Substitutions in a minibinder against a putative structural protein from a viral metagenome

Target sequence: MATYNSTVGDTALAYTDSHKAYVVKESITLQTEATALTTAGYFAAGDILQVFDIPANTFVLAAGLIPTVAEGTTLTYDLGDGTTADGFVDGLSGNATTAAHSQVAEAYSCDAALGKVYTATDTLDLKIVTMGAQVSHAAVVTVWMVCFDLN

Starting binder, 69 residues: SDDPVDDQIMPQLAQVAAGQIAVYQRQGRQDMVELHESVFRITAEQLGFNDADKRRHRDNLRRLVRERQ

The predicted pose of the binder on its target:
């Protein structure tokens, strides 16, 4: 089990002007990330990819996963942060193209239905929860979050 | 919007936002209702939807909020 910083997560896709609300999205090609970040050239179950920085004093209202290419075999994702790996999405199949998003009841720190406030810097993390025996990845998944700057 | 995933993001955001708005309406927190409505609108603008599509997404949010009242 290892934690990697995504090669696309260092690119600031959020608006940087005075606008307080913003959306960040990025398409993650798993094989490209695995080739760049792992010695083996593929991820192991339990590996974490840190996709976006979450600045201190940010309200994340929602986040989600949109698989755009299925893996072709067993793959599941969690979406969360450094504290709670499945806080936004719990166990979405990467071997299908059905999307999932944060569910109101499971993923938030301020109120049961209300998103998550970050008082310190964190990351939005994609976790590889289960895998089959594959040694490469066909999967592509879009990761997105909608944020409000509290500063 | 030129990215087909954007039409998946907006309905998903609407489901989440509608639940949050309904909670805040029940609490009498109109400030938080307005914040969530603004964030939803700004998200559609930032994803590049035209006026007709922005209206469609807004109307879907409003429908979902009513269903949760």
């Amino acid at each position: 089990m290892a934690t990697y910083n995504s090669t696309v997560g260092d690119t600031a896709l959020a608006y940087t002007d005075s606008h307080k609300a913003y959306v960040v999205k990025e398409s993650i090609t798993l094989q490209t990330e695995a080739t760049a970040l792992t010695t083996a050239g593929y991820f192991a179950a339990g590996d974490i990819l840190q996709v976006f920085d979450i600045p201190a004093n940010t309200f994340v209202l929602a986040a989600g996963l949109i698989p755009t290419v299925a893996e072709g075999t067993t793959l599941t994702y969690d979406l969360g942060d450094g504290t709670t790996a499945d806080g936004f999405v719990d166990g979405l199949s990467g071997n299908a193209t059905t999307a999932a998003h944060s569910q109101v009841a499971e993923a938030y720190s301020c109120d049961a239905a209300l998103g998550k406030v970050y008082t310190a810097t964190d990351t939005l993390d994609l976790k590889i929860v289960t895998m089959g025996a594959q040694v490469s990845h066909a999967a592509v998944v879009t990761v997105w979050m909608v944020c409000f700057d509290l500063n | 919007s030129d990215d087909p995933v954007d039409d998946q993001i907006m309905p998903q955001l609407a489901q989440v936002a509608a639940g949050q708005i309904a909670v805040y309406q029940r609490q009498g927190r109109q400030d938080m209702v307005e914040l969530h409505e603004s964030v939803f609108r700004i998200t559609a603008e930032q994803l590049g939807f035209n006026d007709a599509d922005k209206r469609r997404h807004r109307d879907n949010l409003r429908r979902l909020v009513r269903e949760r009242q």

The site spanned several strands of the target and nearby loops. In the starting design, binder helix 1 lay across target Ile66, His101, Trp144 and Val146 and reached target Leu114. Helix 2 covered target Ala21, Val23, Leu61 and Phe148, and binder Asp3 and Asp6 formed salt bridges with target Lys25.

All structures and binding changes were computed predictions, and none was measured at the bench. Each design was compared with the parent, the best design up to that point. Substitutions and residues belong to the binder unless marked as the target's.

1. The p.Val23Ala, p.Leu47Glu variant was predicted to be a far weaker binder than the parent. In helix 1, Ala23 lost valine's contact with target Leu114. In helix 2, Leu47 had rested on target Val23 and Lys25, whereas Glu47 kept only the lysine and formed a salt bridge with it. The binder shifted, and the Asp3 and Asp6 salt bridges disappeared. The new charge pair apparently did not repay these losses, and the starting design remained the parent.

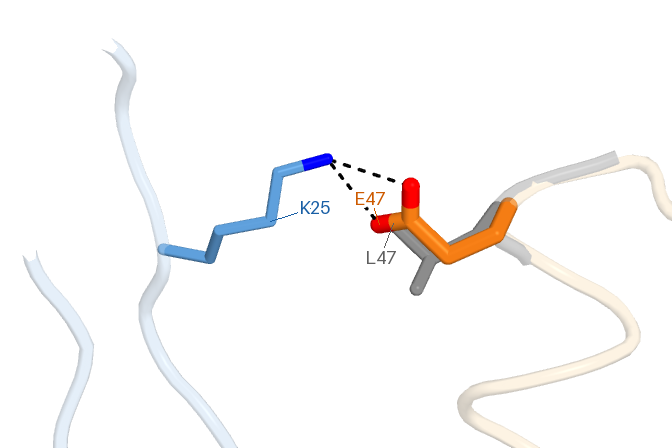
Close-up of p.Leu47Glu by target Lys25, with the old binder laid onto the new pose (old side chain gray, new orange, target residues blue). These views use one predicted model apiece and draw its polar contacts as dashes; the text counts only contacts that most of the models share.

2. The p.Gln46Ser, p.Leu47Val variant's modelled binding underperformed the parent's by a wide margin. Gln46 had hydrogen-bonded to the backbone of target Ala21 and Val23 and lain against target Tyr15 and Tyr22. The variant could not be placed reliably, so its contacts were unknown. Shortening these neighbours may have left the end of helix 2 unable to reach the strand. Neither substitution was kept.

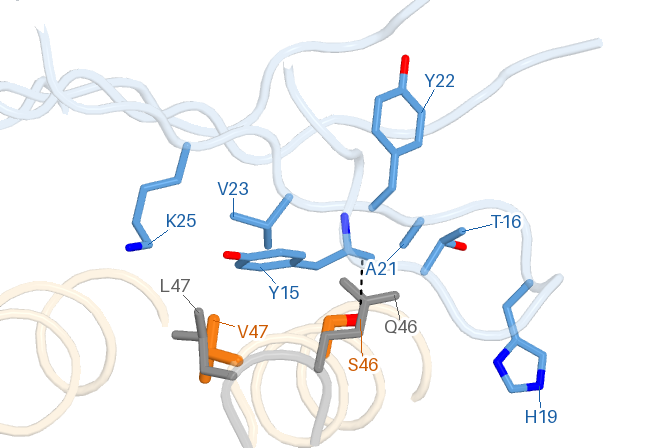
Close-up of p.Gln46Ser and p.Leu47Val near target Ala21, Tyr22, Val23 and Lys25.

3. Predicted binding with p.Asp6Lys and p.Ile42Ser worsened sharply, and the pair was dropped. Again, no dependable binding position emerged. Lysine put a positive charge where Asp6 had paired with target Lys25, and a small polar serine replaced the isoleucine that had covered target His19 and Ala21. Either repulsion or lost nonpolar contact could have contributed.

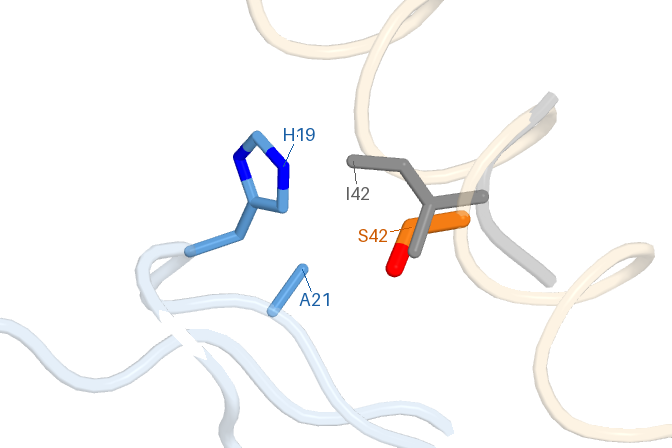
Close-up of p.Ile42Ser near target His19 and Ala21.

4. Under p.Gln12His and p.His36Leu, the modelled interface became neither stronger nor weaker. His12 lay against target His101 and Trp144 as glutamine had, and Leu36 took over histidine's contact with target Leu61. Both positions appeared to tolerate a change of chemistry that preserved their partners. New contacts elsewhere, including a hydrogen bond from Gln20 to the backbone of target Ala113, brought no evident advantage, and the parent stood.

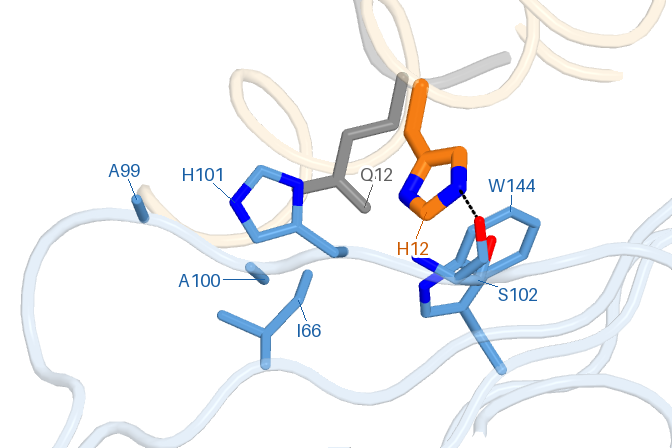
Close-up of p.Gln12His near target Ile66, His101 and Trp144.

5. With p.Ile9Val, p.Tyr24Phe and p.Ile42Gln, computed binding came out much weaker than for the parent. The smaller Val9 still met target Trp144, but Phe24 did not maintain tyrosine's contact with target Leu114. Gln42 stayed on target Ala21 and hydrogen-bonded to its backbone, while leaving target His19. Reduced nonpolar packing may have outweighed that bond, though the three effects were inseparable. All were discarded.

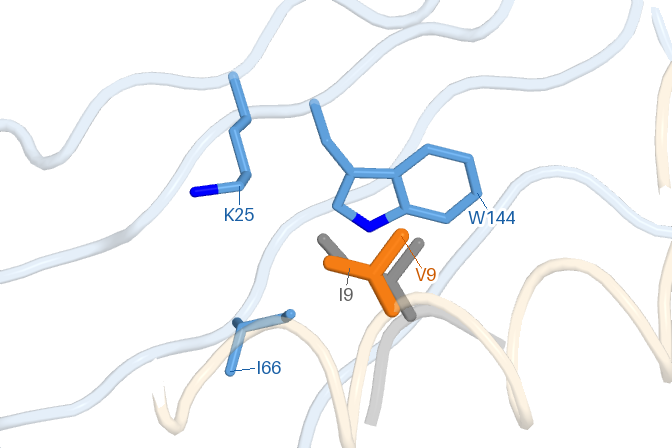
Close-up of p.Ile9Val near target Lys25, Ile66 and Trp144.

6. The p.Ile9Val, p.Tyr24Gln, p.Leu35Met variant was predicted to bind far more weakly than the parent and was set aside. The binder moved, taking Val9 from target Trp144 to target Lys25 and Ile66. Gln24 lost target Leu114, while Met35 retained leucine's contact with target Phe148. His36 and Val39 came away from target Leu61. As in design 5, shrinking residue 9 and replacing Tyr24 went together, leaving their separate costs unresolved.

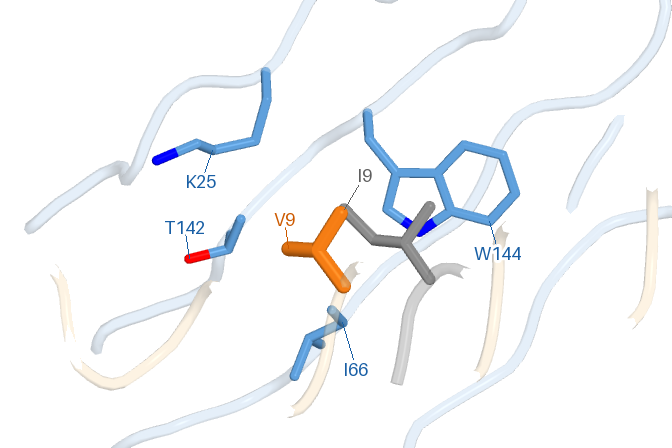
Close-up of p.Ile9Val near target Lys25, Ile66, Thr142 and Trp144.

7. The p.Asp6Gln, p.Ile42Ser variant's predicted binding fell far short of the parent's. Neutral Gln6 touched target Lys25 but could not replace the salt bridge. Ser42 only grazed target Ala21, where isoleucine had packed. Since the design fared badly even without the repelling lysine of design 3, the missing negative charge, the serine or both were probably costly. The parent was retained.

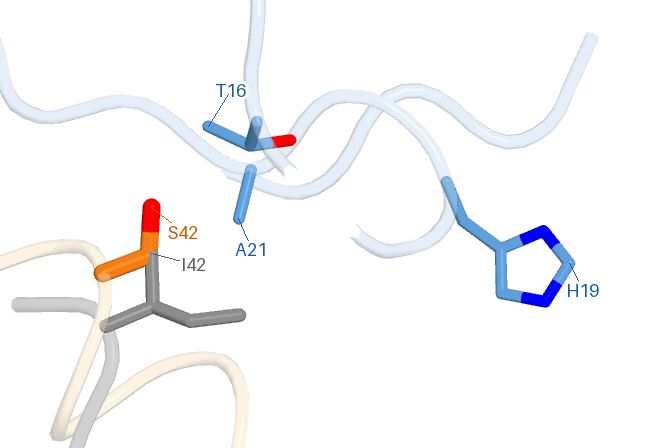
Close-up of p.Ile42Ser near target Thr16, His19 and Ala21.

8. Modelled binding with p.Ser38Met and p.Ile42Val improved. Ser38 in helix 2 had made no consistent contact, whereas the longer, nonpolar methionine reached the ring of target Phe148. Val42 gave up target His19 but stayed on target Ala21. The gain plausibly came from adding hydrophobic contact while keeping residue 42 nonpolar, although neither substitution was tested alone. This design became the parent.

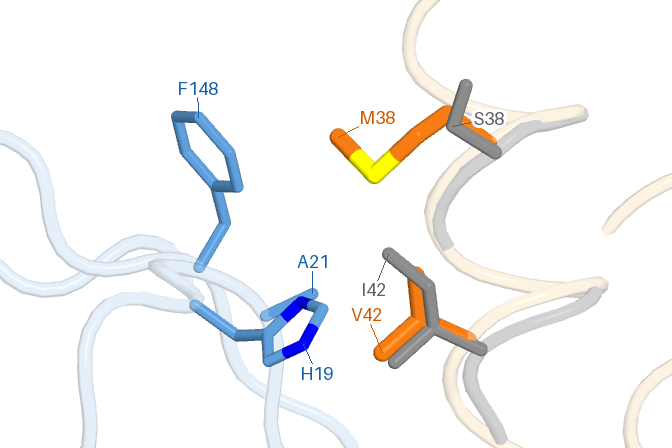
Close-up of p.Ile42Val and p.Ser38Met near target His19, Ala21 and Phe148.

9. Under p.Leu13Phe and p.Leu35Phe, the predicted interface became stronger. In the parent, Leu13 of helix 1 lay on target Trp144 and Val146, and Phe13 added target Ala62. In helix 2, Phe35 kept target Phe148 and added target Phe59, although Met38 lost its contact with target Phe148 in this model. The broad rings seemed to cover this hydrophobic, partly aromatic surface better than leucines. Both were carried forward.

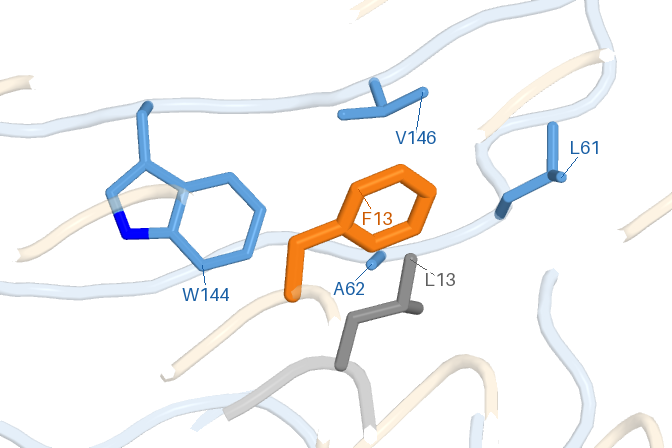
Close-up of p.Leu13Phe near target Leu61, Ala62, Trp144 and Val146.

10. With p.Gln12Met, p.His36Val and p.Asn50Asp, computed binding came out stronger than for the parent. Gln12 had by now contacted only target His101, while the flexible, nonpolar Met12 also reached target Ile66, Ala99 and Trp144. Val36 left histidine's partner in the parent, target Phe59, and merely brushed target Leu61. Loop residue 50 had no lasting contact in either form. Wider packing by methionine was a likely but unisolated explanation, and all three substitutions entered the new parent.

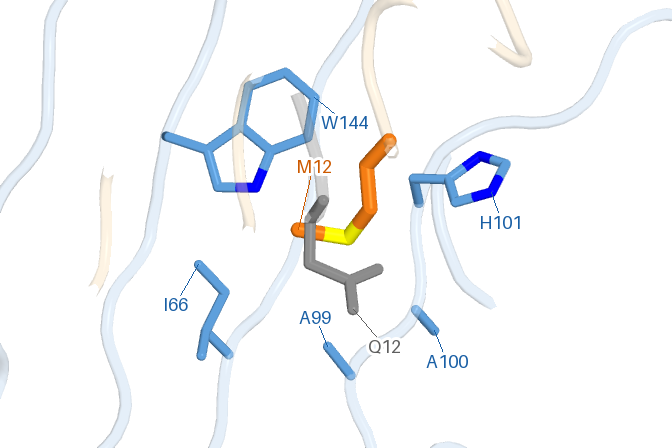
Close-up of p.Gln12Met near target Ile66, Ala99, His101 and Trp144.

11. The p.Gln20Tyr, p.Met38Phe, p.Val39Leu variant was a much weaker binder than the parent in the prediction. Tyr20 preserved glutamine's hydrogen bonds to the backbone of target Leu61 and Leu114 and added one to target Gly115. Leu39 kept target Ala21 and Leu61 and gained target Phe148. However, Phe38 lay on target Asp17 and Ser18, whereas the parent's Met38 touched target Phe148, and binder Val23 lost target Leu114. The added bulk may have disturbed the fit despite the new contacts, and it was not adopted.

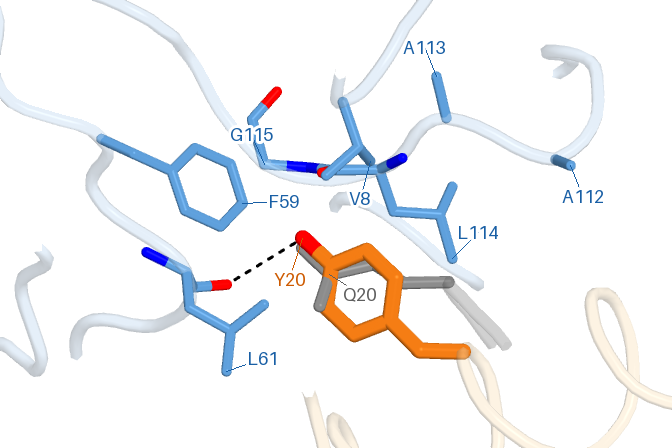
Close-up of p.Gln20Tyr near target Leu61, Leu114 and Gly115.

12. The p.Val16Leu, p.Gln46Ala variant's expected binding underperformed the parent's. Leu16 in helix 1 stayed on target Ala62 but exchanged target His101 for target Val104, and Met12 lost target Ala99. Ala46, which has no side-chain amide, forfeited the hydrogen bonds to target Ala21 and Val23 and hardly reached the surface. That loss offered a reasonable explanation, though leucine may have contributed. The parent was unchanged.

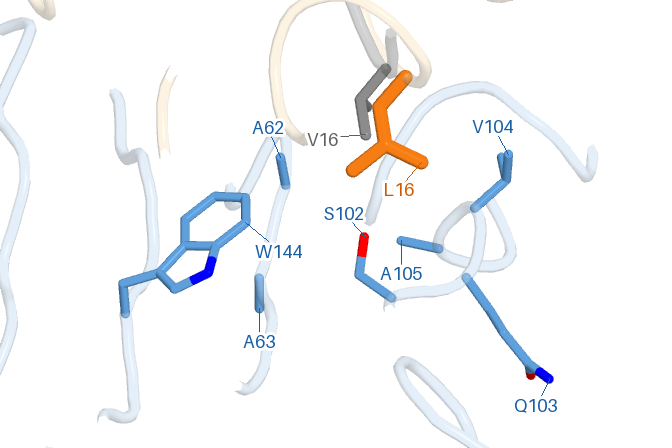
Close-up of p.Val16Leu near target Ala62, Val104 and Trp144.

13. Predicted binding with p.Asp6Phe and p.Gly19Gln worsened, so neither was kept. Phe6 packed against target Val23 and Lys25 at the price of the salt bridge. Gly19 in helix 1 had skimmed target Val104, and Gln19 found no stable partner. Val39 also lost target Ala21, and Thr43 lost target Val23. In line with designs 3 and 7, residue 6 seemed best served by a negative charge.

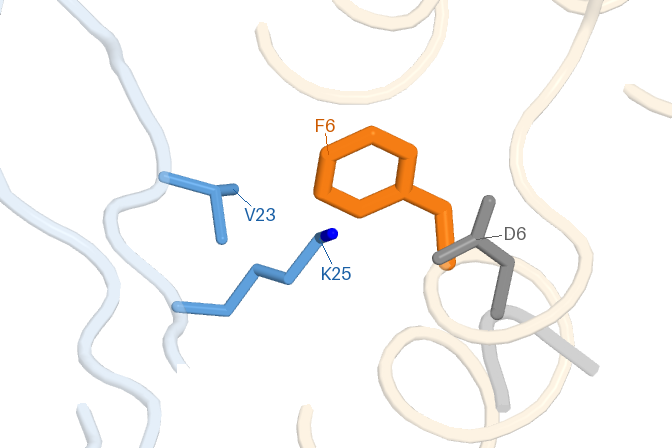
Close-up of p.Asp6Phe near target Val23 and Lys25.

14. Under p.Ile9Phe and p.Gln46Ile, the computed interface became much weaker. Phe9 stayed on target Trp144 but traded target Lys25 for target Val146. Ile46 touched target Leu13 in place of glutamine's backbone hydrogen bonds, and neighbouring Leu47 lost target Val23 and Lys25. Together with the serine and alanine variants, this suggested that residue 46 needed both reach and a polar tip, though Phe9 may have shared the cost. The pair was discarded.

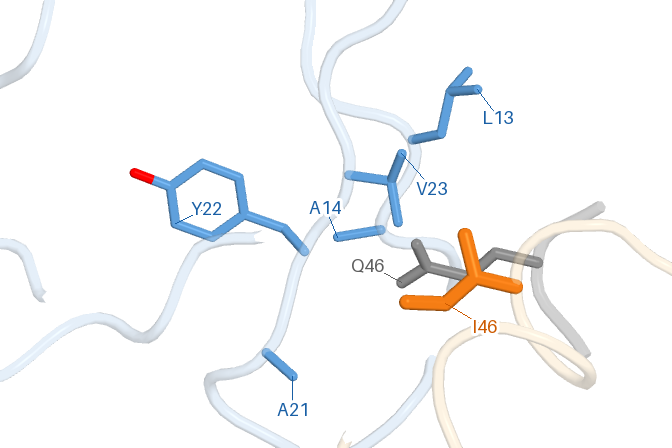
Close-up of p.Gln46Ile near target Leu13, Ala21, Tyr22 and Val23.

15. With p.Gly19Ser and p.Glu37Asp, modelled binding came out about equal to the parent's. Ser19 gave up glycine's marginal contact with target Val104, and residue 37 in helix 2 did not engage the target as either acid. Both positions appeared peripheral, and the parent stayed in place.

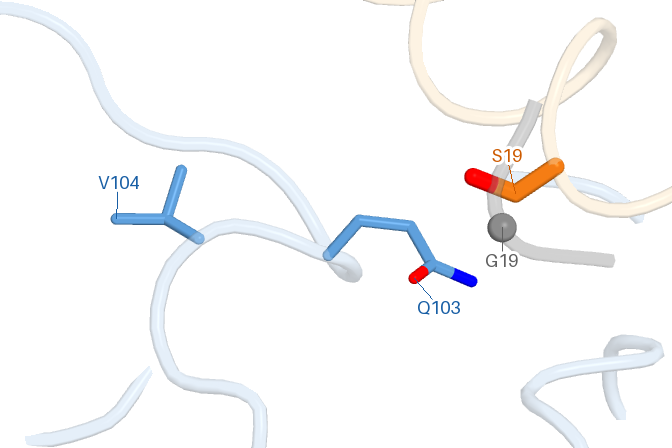
Close-up of p.Gly19Ser near target Gln103 and Val104.

16. The p.Arg26Met, p.Val42Pro variant was predicted to be a weaker binder than the parent and was not retained. Met26 in helix 1 lost only arginine's faint contact with target Tyr108, and Pro42 sat on target Ala21 as valine had. The contacts explained little. Proline lacks the backbone hydrogen needed for helical bonding and may have strained helix 2.

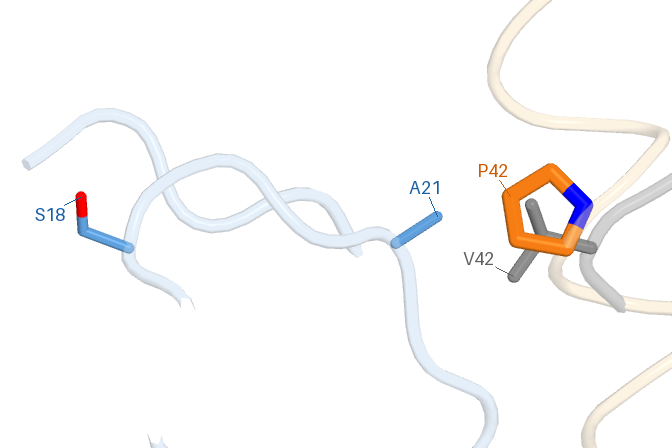
Close-up of p.Val42Pro near target Ser18 and Ala21.

17. The p.Val36Ile, p.Leu47Val variant's computed binding lagged far behind the parent's. Ile36 lost what had been only a glancing contact with target Leu61. Val47 still touched target Val23 but no longer reached target Lys25. Because residue 36 had accommodated several side chains, while every replacement of Leu47 accompanied a large drop, the shorter valine was the likelier cause. Both were dropped.

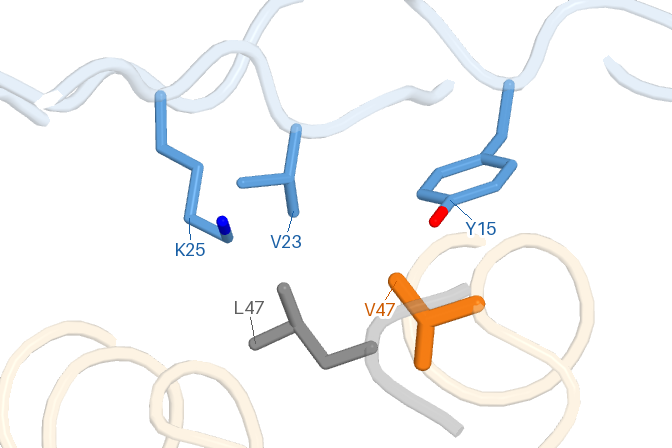
Close-up of p.Leu47Val near target Tyr15, Val23 and Lys25.

18. Predicted binding with p.Asp53Gly and p.Arg62Leu held. Both positions lay in helix 3 and had no persistent target contact before or after, which probably explained why removing their charges mattered little. The parent was kept.

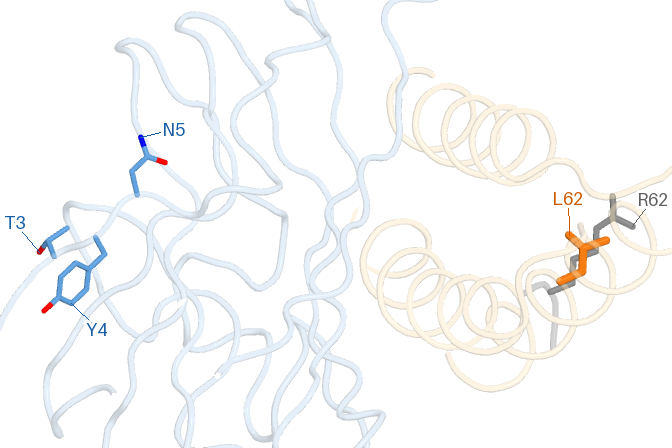
Close-up of p.Arg62Leu with target Thr3, Tyr4 and Asn5.

Design 10 was the best overall, with a confidently modelled interface and far stronger predicted binding than the start. It carried p.Gln12Met, p.Leu13Phe, p.Leu35Phe, p.His36Val, p.Ser38Met, p.Ile42Val and p.Asn50Asp.

Final binder: SDDPVDDQIMPMFAQVAAGQIAVYQRQGRQDMVEFVEMVFRVTAEQLGFDDADKRRHRDNLRRLVRERQ

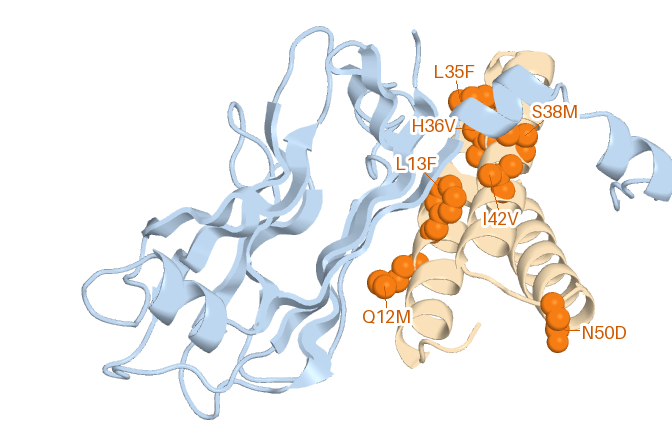
The whole final complex, with the target pale blue, the binder pale orange and side chains that differ from the start shown as orange spheres.

Although substitutions were always assessed in groups, the predictions favored broad nonpolar coverage of this target's strands. In helix 1, that meant Ile9, Met12 and Phe13 around target Trp144, Val16 on target Ala62 and His101, and Val23 and Tyr24 against target Leu114. In helix 2, it meant Phe35 and Met38 at target Phe148, compact Val39 and Val42 over target Ala21, and a full-length Leu47 spanning target Val23 and Lys25.

The favored polar anchors were acidic Asp3 and Asp6 beside target Lys25, and glutamines at 20 and 46 that hydrogen-bonded to the target backbone. Positions 19, 36, 37, 50, 53 and 62 appeared more permissive. The predictions argued against removing the negative charge at 6, resizing Ile9, replacing Tyr24, Gln46 or Leu47, placing a polar residue or proline at 42, and enlarging 20, 38 and 39 together.